Q: The target is the PucR family transcriptional regulator from Limosilactobacillus reuteri, possibly just one domain of it: MLKRKDGKELIDTICEFIKCNMSVNQTAHNLFVHRNTLNNRLLRIKKLFELDPKNTEDLFQLFIGYISFYYRQTL

The starting nanobody binder, numbered sequentially like the target: QVQLVESGGGLVQPGGSLRLSCAASGSTSSIKIMGWYRQAPGEQRESVASMSRTGITDYADSVKGRFTISRDNAKNTVALQMNSLKPEDTAVYYCHAVAARGFIVDDYWGQGTQVTVSS

Co-folded model of the target and the binder:
């Protein structure tokens, strides 16, 4: 499976956003980026996956996708 | 597995207009984002405009209000209407597409089309 660096960044963003209870400020703090950078990453996730990470149901779907991706990597 | 073909570049006077067009072929159902980058001699390639499959747009600050991106999902084409062109817009313009299949993200690039804004 071919992996890209920006794919890992998007996964890390999804995971941290979940951990931070969907707080933009806390997520940006924990990832050591400006909130503008985080908002751009969240928008990129929305564009690529057609799921809005600021929507709880969509964020859950994004997390399920992460589990599937992680599982493939450990095989 | 995605091929991009640009057209519409050329020479234009300052204040003029050009319309760039790009058609995608191949595995186009995975394309999520289409857009345009440009590269002037001696500079890094920079994003100009992009549009997602659902219509979300993003523009470089230097082109806002002058450039308009449009996309036809049925034809897998993207266009860039460039108005009020300035000499600093002179660059090779590249069509760009981002495909996603799950968390596998691939970029595709066209060959580029020259835009020259000069008297």
């Amino acid at each position: 499976m071919l992996k890209r660096k920006d794919g890992k960044e998007l996964i890390d963003t999804i995971c941290e956003f979940i951990k931070c209870n969907m707080s933009v400020n806390q997520t940006a703090h924990n990832l050591f980026v400006h909130r503008n950078t985080l908002n751009n990453r969240l928008l990129r996730i929305k564009k690529l996956f057609e799921l809005d990470p600021k929507n709880t149901e969509d964020l859950f779907q994004l997390f399920i996708g992460y589990i599937s991706f992680y599982y493939r990597q450990t095989l | 597995q995605v091929q991009l073909v640009e057209s519409g570049g050329g020479l234009v006077q300052p204040g003029g207009s050009l319309r760039l067009s790009c058609a995608a072929s191949g595995s186009t159902s995975s394309i999520k984002i289409m857009g345009w980058y440009r590269q002037a001699p001696g500079e890094q390639r920079e994003s100009v405009a992009s549009m997602s499959r659902t219509g979300i747009t993003d523009y470089a600050d230097s082109v806002k209000g002058r450039f308009t991106i449009s996309r036809d999902n049925a034809k897998n084409t993207v266009a860039l209407q460039m108005n009020s062109l300035k000499p600093e817009d002179t660059a090779v313009y590249y069509c760009h597409a981002v495909a996603a299949r799950g968390f596998i993200v691939d970029d595709y690039w066209g060959q580029g089309t020259q835009v020259t804004v000069s008297s």

A: Every structure and outcome here is a computed prediction, with nothing measured in a laboratory.

Q: What is your best estimate: does T54S in the binder's CDR2 strengthen, weaken or preserve binding?

A: Strengthens, by this estimate. Thr54 only rests against Glu50, in a target loop, whereas Ser54 hydrogen-bonds to it through side chain and backbone. Binder Arg53 trades its salt bridge to Glu50 for a backbone hydrogen bond, Ser52 also bonds to Glu50, and Ser50 bonds to target Lys47. Losing a methyl group probably lets CDR2 settle closer. This becomes the reference, the best design so far, on which new substitutions are made.

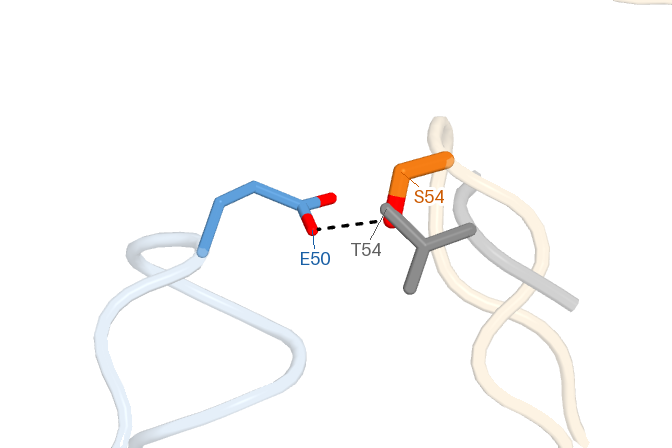
T54S beside target Glu50, with the old side chain gray, the new one orange and target residues blue. Dashes in these pictures mark polar contacts in a single prediction; the text counts only contacts that most of the models share.

Q: Should I expect S52R with R53K to leave binding intact, or change it?

A: Change it, much for the worse, in the prediction. Both CDR2 positions hydrogen-bond to target Glu50 in the reference, and Ser52 also touches target Lys47. The variant cannot be placed reliably. A long, positive arginine may fit poorly beside that lysine, but neither substitution is isolated.

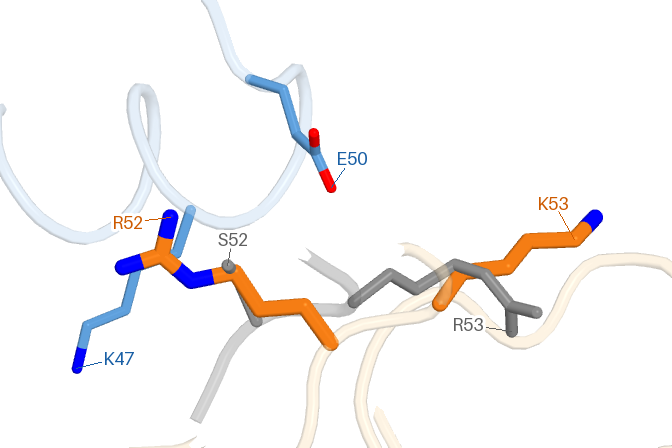
S52R and R53K with target Lys47 and Glu50.

Q: True or false: relative to the reference, K32R with I33L in CDR1 would favor binding.

A: False; the pair is predicted to disfavor it strongly. Arg32 keeps the lysine's contact with target Leu48. Ile33 touches target Lys47 and Leu48, but Leu33 reaches only Lys47, and binder Arg53 loses its bond to target Glu50. Leucine's different branching may suit this helix surface less well.

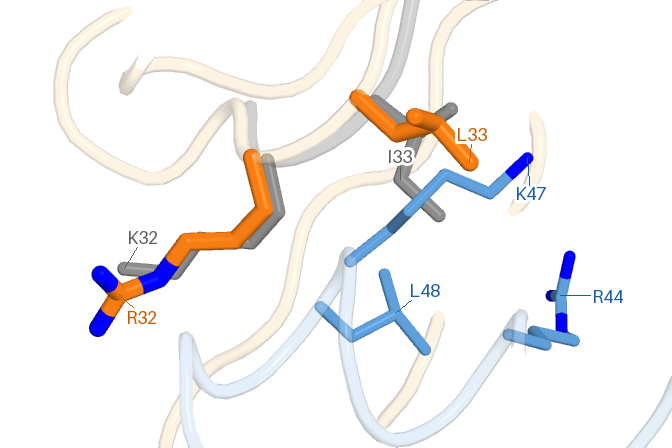
K32R and I33L near target Arg44, Lys47 and Leu48.

Q: Would I56V with D107Q strengthen, weaken or preserve binding?

A: Weaken it greatly, by this estimate, leaving no dependable pose. Ile56 in CDR2 lies against target Lys46 and Lys47, while Asp107 in CDR3 forms a salt bridge with target Arg44. Valine offers less hydrophobic surface and glutamine has no charge, so either could be responsible.

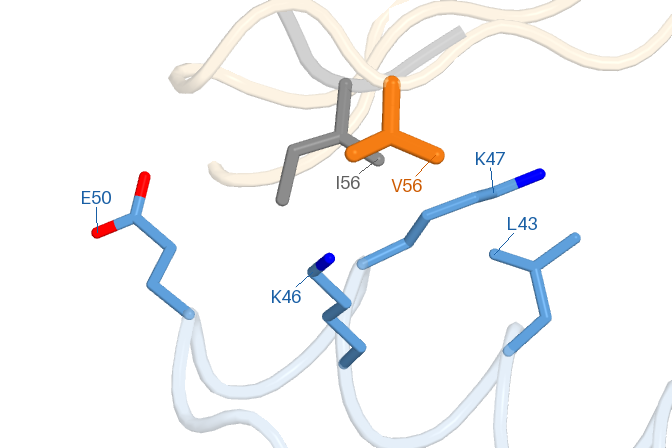
I56V near target Leu43, Lys46, Lys47 and Glu50.

Q: Do V98L and I104M in CDR3 leave binding intact?

A: No, predicted binding is far worse. Val98 touches target Arg44 and Leu48, while Leu98 keeps only Leu48. Met104 meets target Phe69 just as isoleucine does. Binder Asp107 also loses its salt bridge to Arg44, so these mild swaps may together shift the loop.

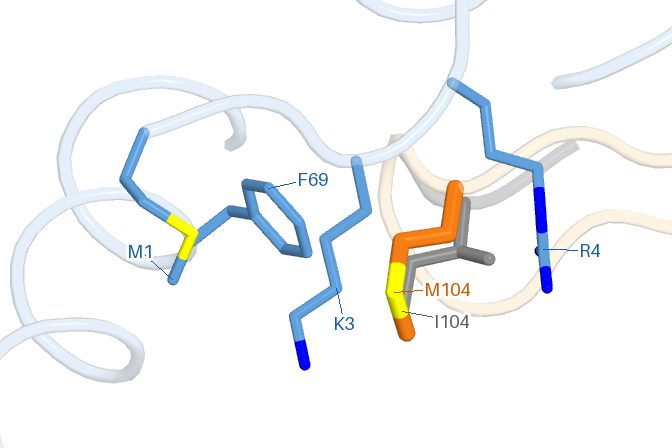
I104M among target Met1, Lys3, Arg4 and Phe69.

Q: True or false: D107E would favor binding.

A: False; predicted binding is essentially unaffected. Glu107 keeps the salt bridge to target Arg44 and avoids the aspartate's closeness to the like-charged target Asp6. That relief brings no clear gain, so the reference stays.

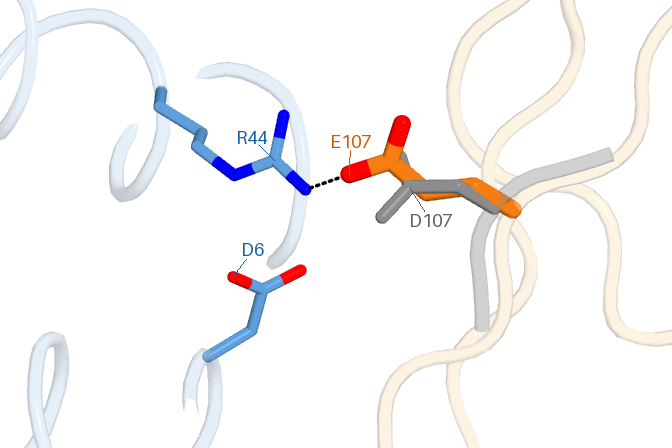
D107E with target Asp6 and Arg44.

Q: What is your estimate for I56F with R101K?

A: A large weakening of predicted binding, with no trustworthy placement. In the reference, Ile56 covers target Lys46 and Lys47, while Arg101 in CDR3 only grazes target Phe69. That makes the bulky ring at 56 the likelier cause, though it is not tested alone.

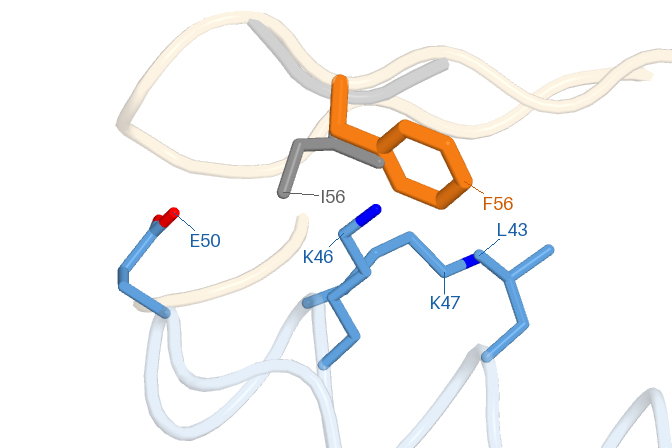
I56F, laid onto the earlier design's pose, near target Leu43, Lys46, Lys47 and Glu50.

Q: Should I expect S50K with D58S in CDR2 to change binding?

A: Yes, much for the worse, as modelled. Ser50 hydrogen-bonds to target Lys47 and Asp58 touches target Leu43, whereas the variant finds no convincing pose. Adding a positive charge and removing a negative one plausibly makes this face unwelcoming to Lys47.

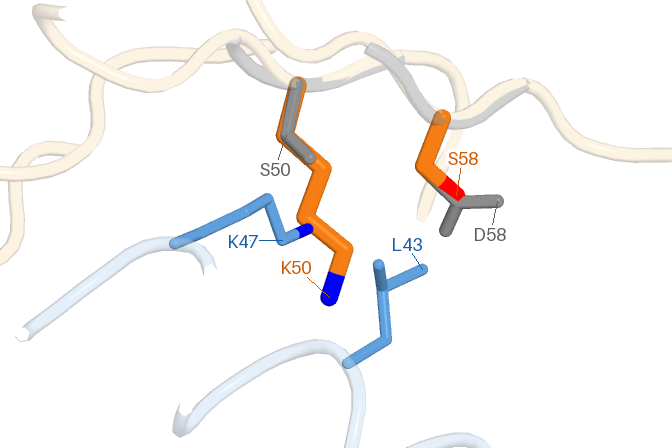
S50K and D58S, laid onto the earlier design's pose, with target Leu43 and Lys47.

Q: True or false: S30G with S54T would favor binding.

A: False; the prediction disfavors it. Position 30 in CDR1 has no lasting target contact as serine or glycine. Thr54 touches target Glu50 and keeps the side-chain hydrogen bond, but loses the backbone one. This agrees with the first round's preference for serine, although glycine may contribute.

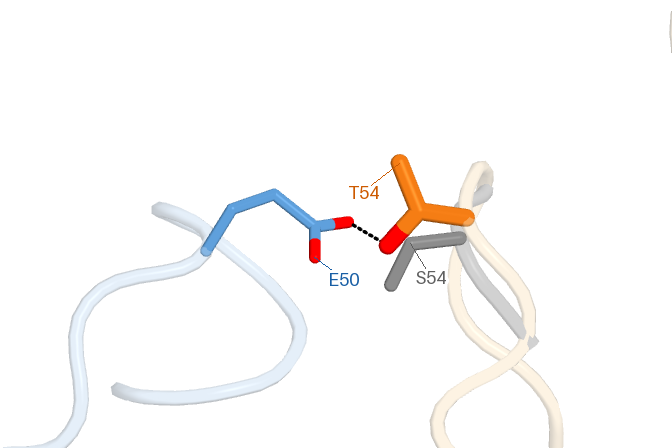
S54T beside target Glu50.

Q: Would S50D with V105T strengthen, weaken or preserve binding?

A: Strengthen it, by this estimate. Asp50 turns the serine's hydrogen bond to target Lys47 into a salt bridge, and binder Asp58 now pairs with that lysine too. In CDR3, Val105 rests on target Asp6, whereas Thr105 touches target Leu48 and bonds backbone to backbone with target Lys5. Binder Phe103 gains a similar bond to target Gly7, while Asp107 leaves both target Arg44 and Asp6. Charge pairing and a reseated CDR3 could each help, and both substitutions enter the reference.

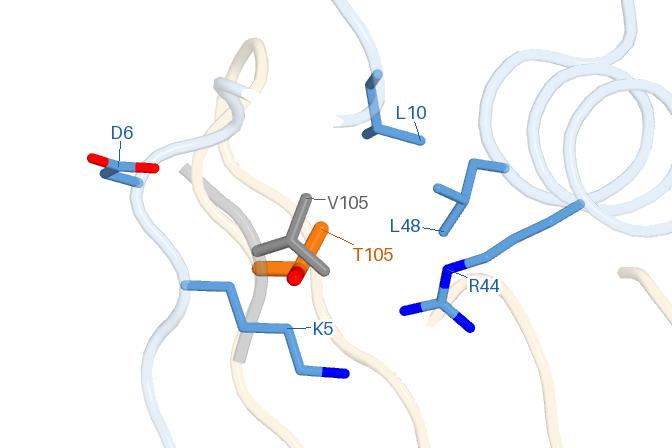
V105T among target Lys5, Asp6, Leu10, Arg44 and Leu48.

Q: Should I expect A100F with F103Y in CDR3 to leave binding intact?

A: No, expect a large loss. Phe100 reaches target Leu48 and Phe49, where alanine has no stable contact. Phe103 nestles among target Leu10, Ile11, Ile14, Phe49, Gly65, Tyr66 and Phe69. Tyr103 hydrogen-bonds to the backbone of Gly65 and Tyr66, but loses Leu10, Ile14 and the bond to Gly7. A hydroxyl may keep the ring from sinking into this hydrophobic pocket, or Phe100 may crowd it.

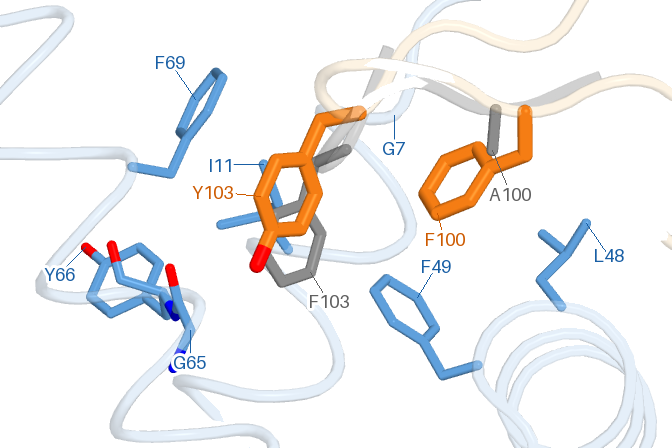
A100F and F103Y with target Gly7, Ile11, Leu48, Phe49, Gly65, Tyr66 and Phe69.

Q: True or false: A100L would favor binding.

A: False; modelled binding is about the same. Leucine adds hydrophobic contact with target Leu48 and Phe49, but binder Phe103 loses its backbone bond to target Gly7. The effects may cancel, and the reference is unchanged.

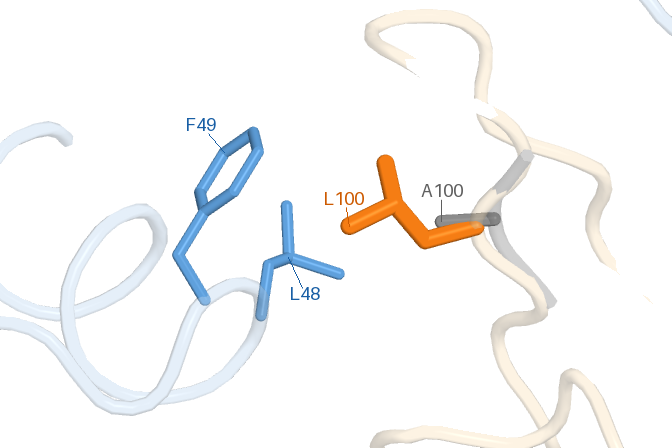
A100L with target Leu48 and Phe49.

Q: How do you estimate I56R with V98Q affects binding?

A: It weakens predicted binding severely, and the pose becomes uncertain. Arginine brings positive charge to where Ile56 meets target Lys46 and Lys47, and glutamine brings a polar group to where Val98 meets target Leu48. Either mismatch could explain it.

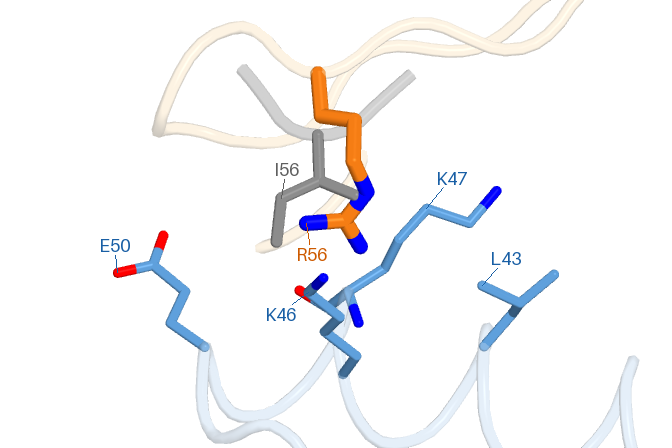
I56R near target Leu43, Lys46, Lys47 and Glu50.

Q: Would K32R with T105F leave binding intact, or change it?

A: Change it for the worse, in the prediction. Arg32 still touches target Leu48. Phe105 keeps the threonine's contacts with target Lys5 and Leu48 and adds Gly7, Leu10 and Phe49. The contacts do not explain the decline.

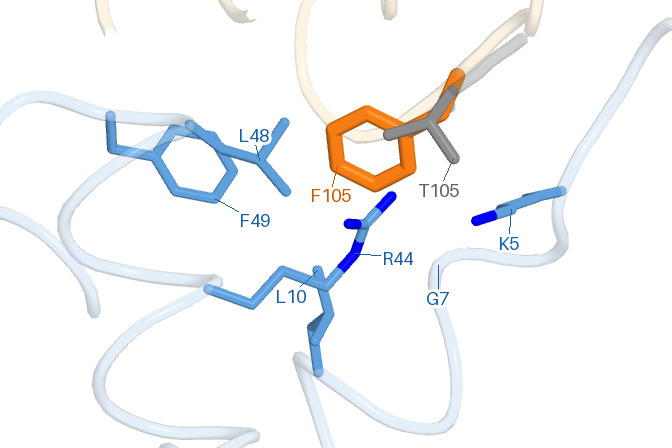
T105F among target Lys5, Gly7, Leu10, Arg44, Leu48 and Phe49.

Q: True or false: I33R would favor binding.

A: False; it is predicted to disfavor binding heavily. Ile33 sits against target Lys47 and Leu48, and this substitution alone leaves no credible pose. Arginine probably brings both excess length and a repelling charge. Together with the leucine variant, this suggests isoleucine's shape matters.

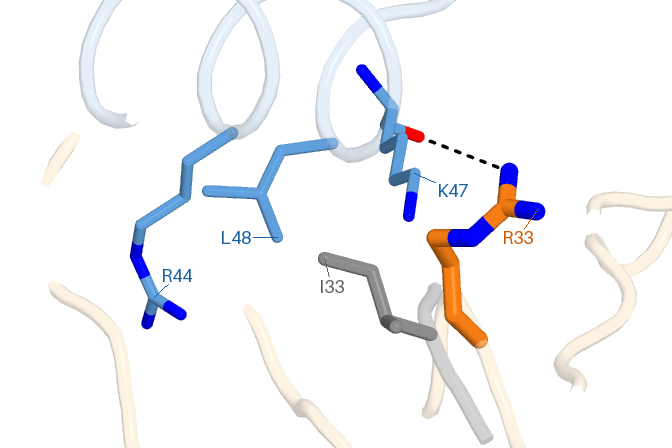
I33R near target Arg44, Lys47 and Leu48.

Q: Does K32R alone strengthen, weaken or preserve binding?

A: Preserves it, by this estimate, and the reference stands. Both long side chains lean on target Leu48. That points to I33L and T105F as the likely liabilities in the earlier pairs.

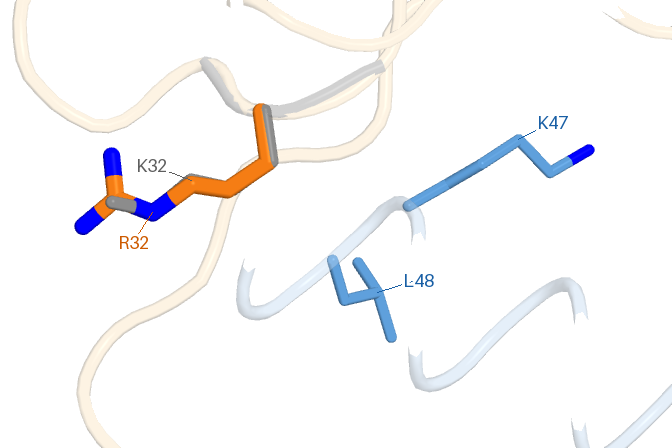
K32R with target Lys47 and Leu48.

Q: Should I expect A100L with R101D to change binding?

A: Yes, for the better, as modelled. Leu100 again reaches target Leu48 and Phe49. Arg101 sits near the like-charged target Arg4, while Asp101 escapes that repulsion and only brushes target Phe69 and Arg72. Since A100L alone is neutral, the charge reversal probably makes the difference, perhaps in concert with leucine. Both join the reference.

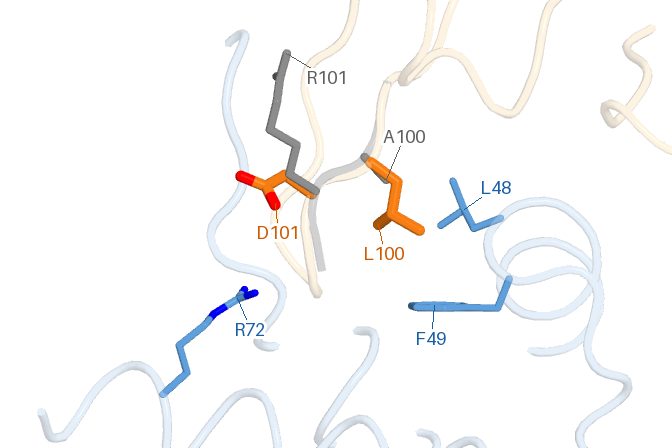
A100L and R101D with target Leu48, Phe49 and Arg72.

Q: True or false: on this reference, D107E would favor binding.

A: False; predicted binding hardly moves. Asp107 now has a backbone bond to target Lys3 and a salt bridge to target Lys5. Glutamate keeps both and also pairs with target Arg44, while binder Asp106 and Tyr108 touch target Leu2. The additions bring no clear benefit, so aspartate stays.

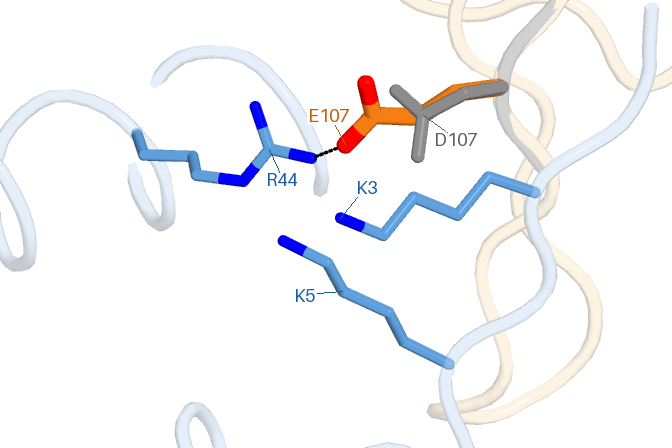
D107E with target Lys3, Lys5 and Arg44.

Q: What is your best estimate for D50R?

A: It weakens binding greatly, by this estimate. The salt bridge from Asp50 to target Lys47 disappears, and Arg50 merely skims target Phe32, elsewhere on the surface. Binder Ser52, Arg53 and Ser54 all lose hydrogen bonds to target Glu50. Repulsion from Lys47 likely displaces the binder, consistent with the earlier lysine at 50.

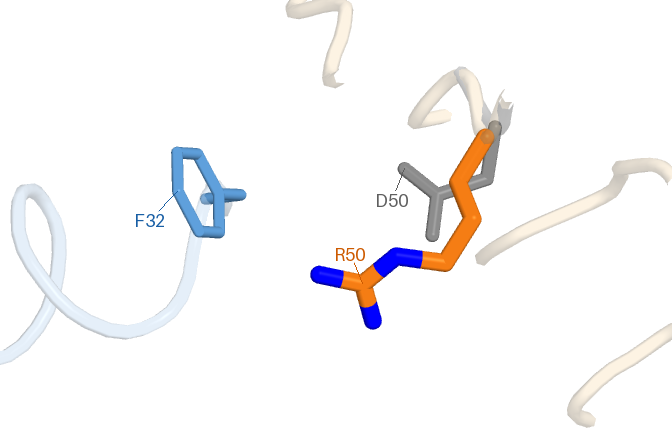
D50R with target Phe32, the old binder laid onto the new pose.

Q: Which design is best overall?

A: The one carrying S50D, T54S, A100L, R101D and V105T, which has a confidently modelled interface and far better predicted binding than the start: QVQLVESGGGLVQPGGSLRLSCAASGSTSSIKIMGWYRQAPGEQRESVADMSRSGITDYADSVKGRFTISRDNAKNTVALQMNSLKPEDTAVYYCHAVALDGFITDDYWGQGTQVTVSS

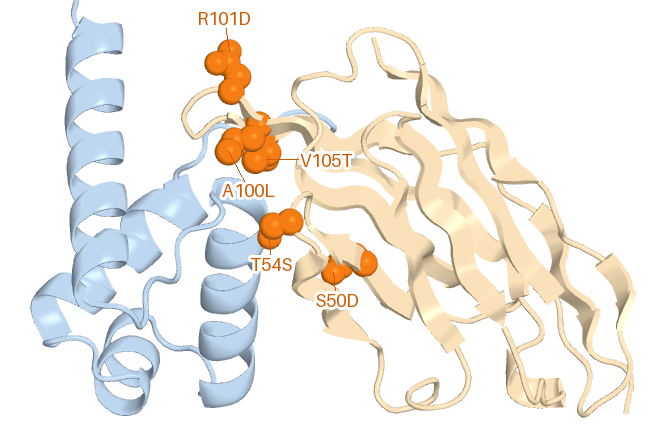
The final complex, with the target pale blue, the binder pale orange and side chains that differ from the start as orange spheres.

Q: What does this target want from a binder?

A: The predictions favor hydrophobic contact on its helices, bordered by acids and small polar residues. Binder Phe103 fills the pocket around target Ile11, Ile14, Phe49, Tyr66 and Phe69. Ile33, Val98, Leu100 and Thr105 gather on target Leu48, along with lysine or arginine at binder position 32, while Ile56 covers target Lys46 and Lys47.

In CDR2, they favor Asp50 and Asp58 facing target Lys47, and serines at 52 and 54 which, with the Arg53 backbone, hydrogen-bond to target Glu50. In CDR3, they favor backbone pairing from 105 and 107 to the target's basic N-terminal loop, with Asp106 meeting its Arg4, either acid at 107 meeting its Lys5, and aspartate over arginine at 101.

They disfavor positive charge near target Lys47, most clearly at binder positions 33 and 50. Replacing Ile56, Val98 or Phe103, or putting an aromatic ring at 105, also looks risky, though that evidence comes from paired substitutions. Extra contacts alone do not reliably improve predicted binding.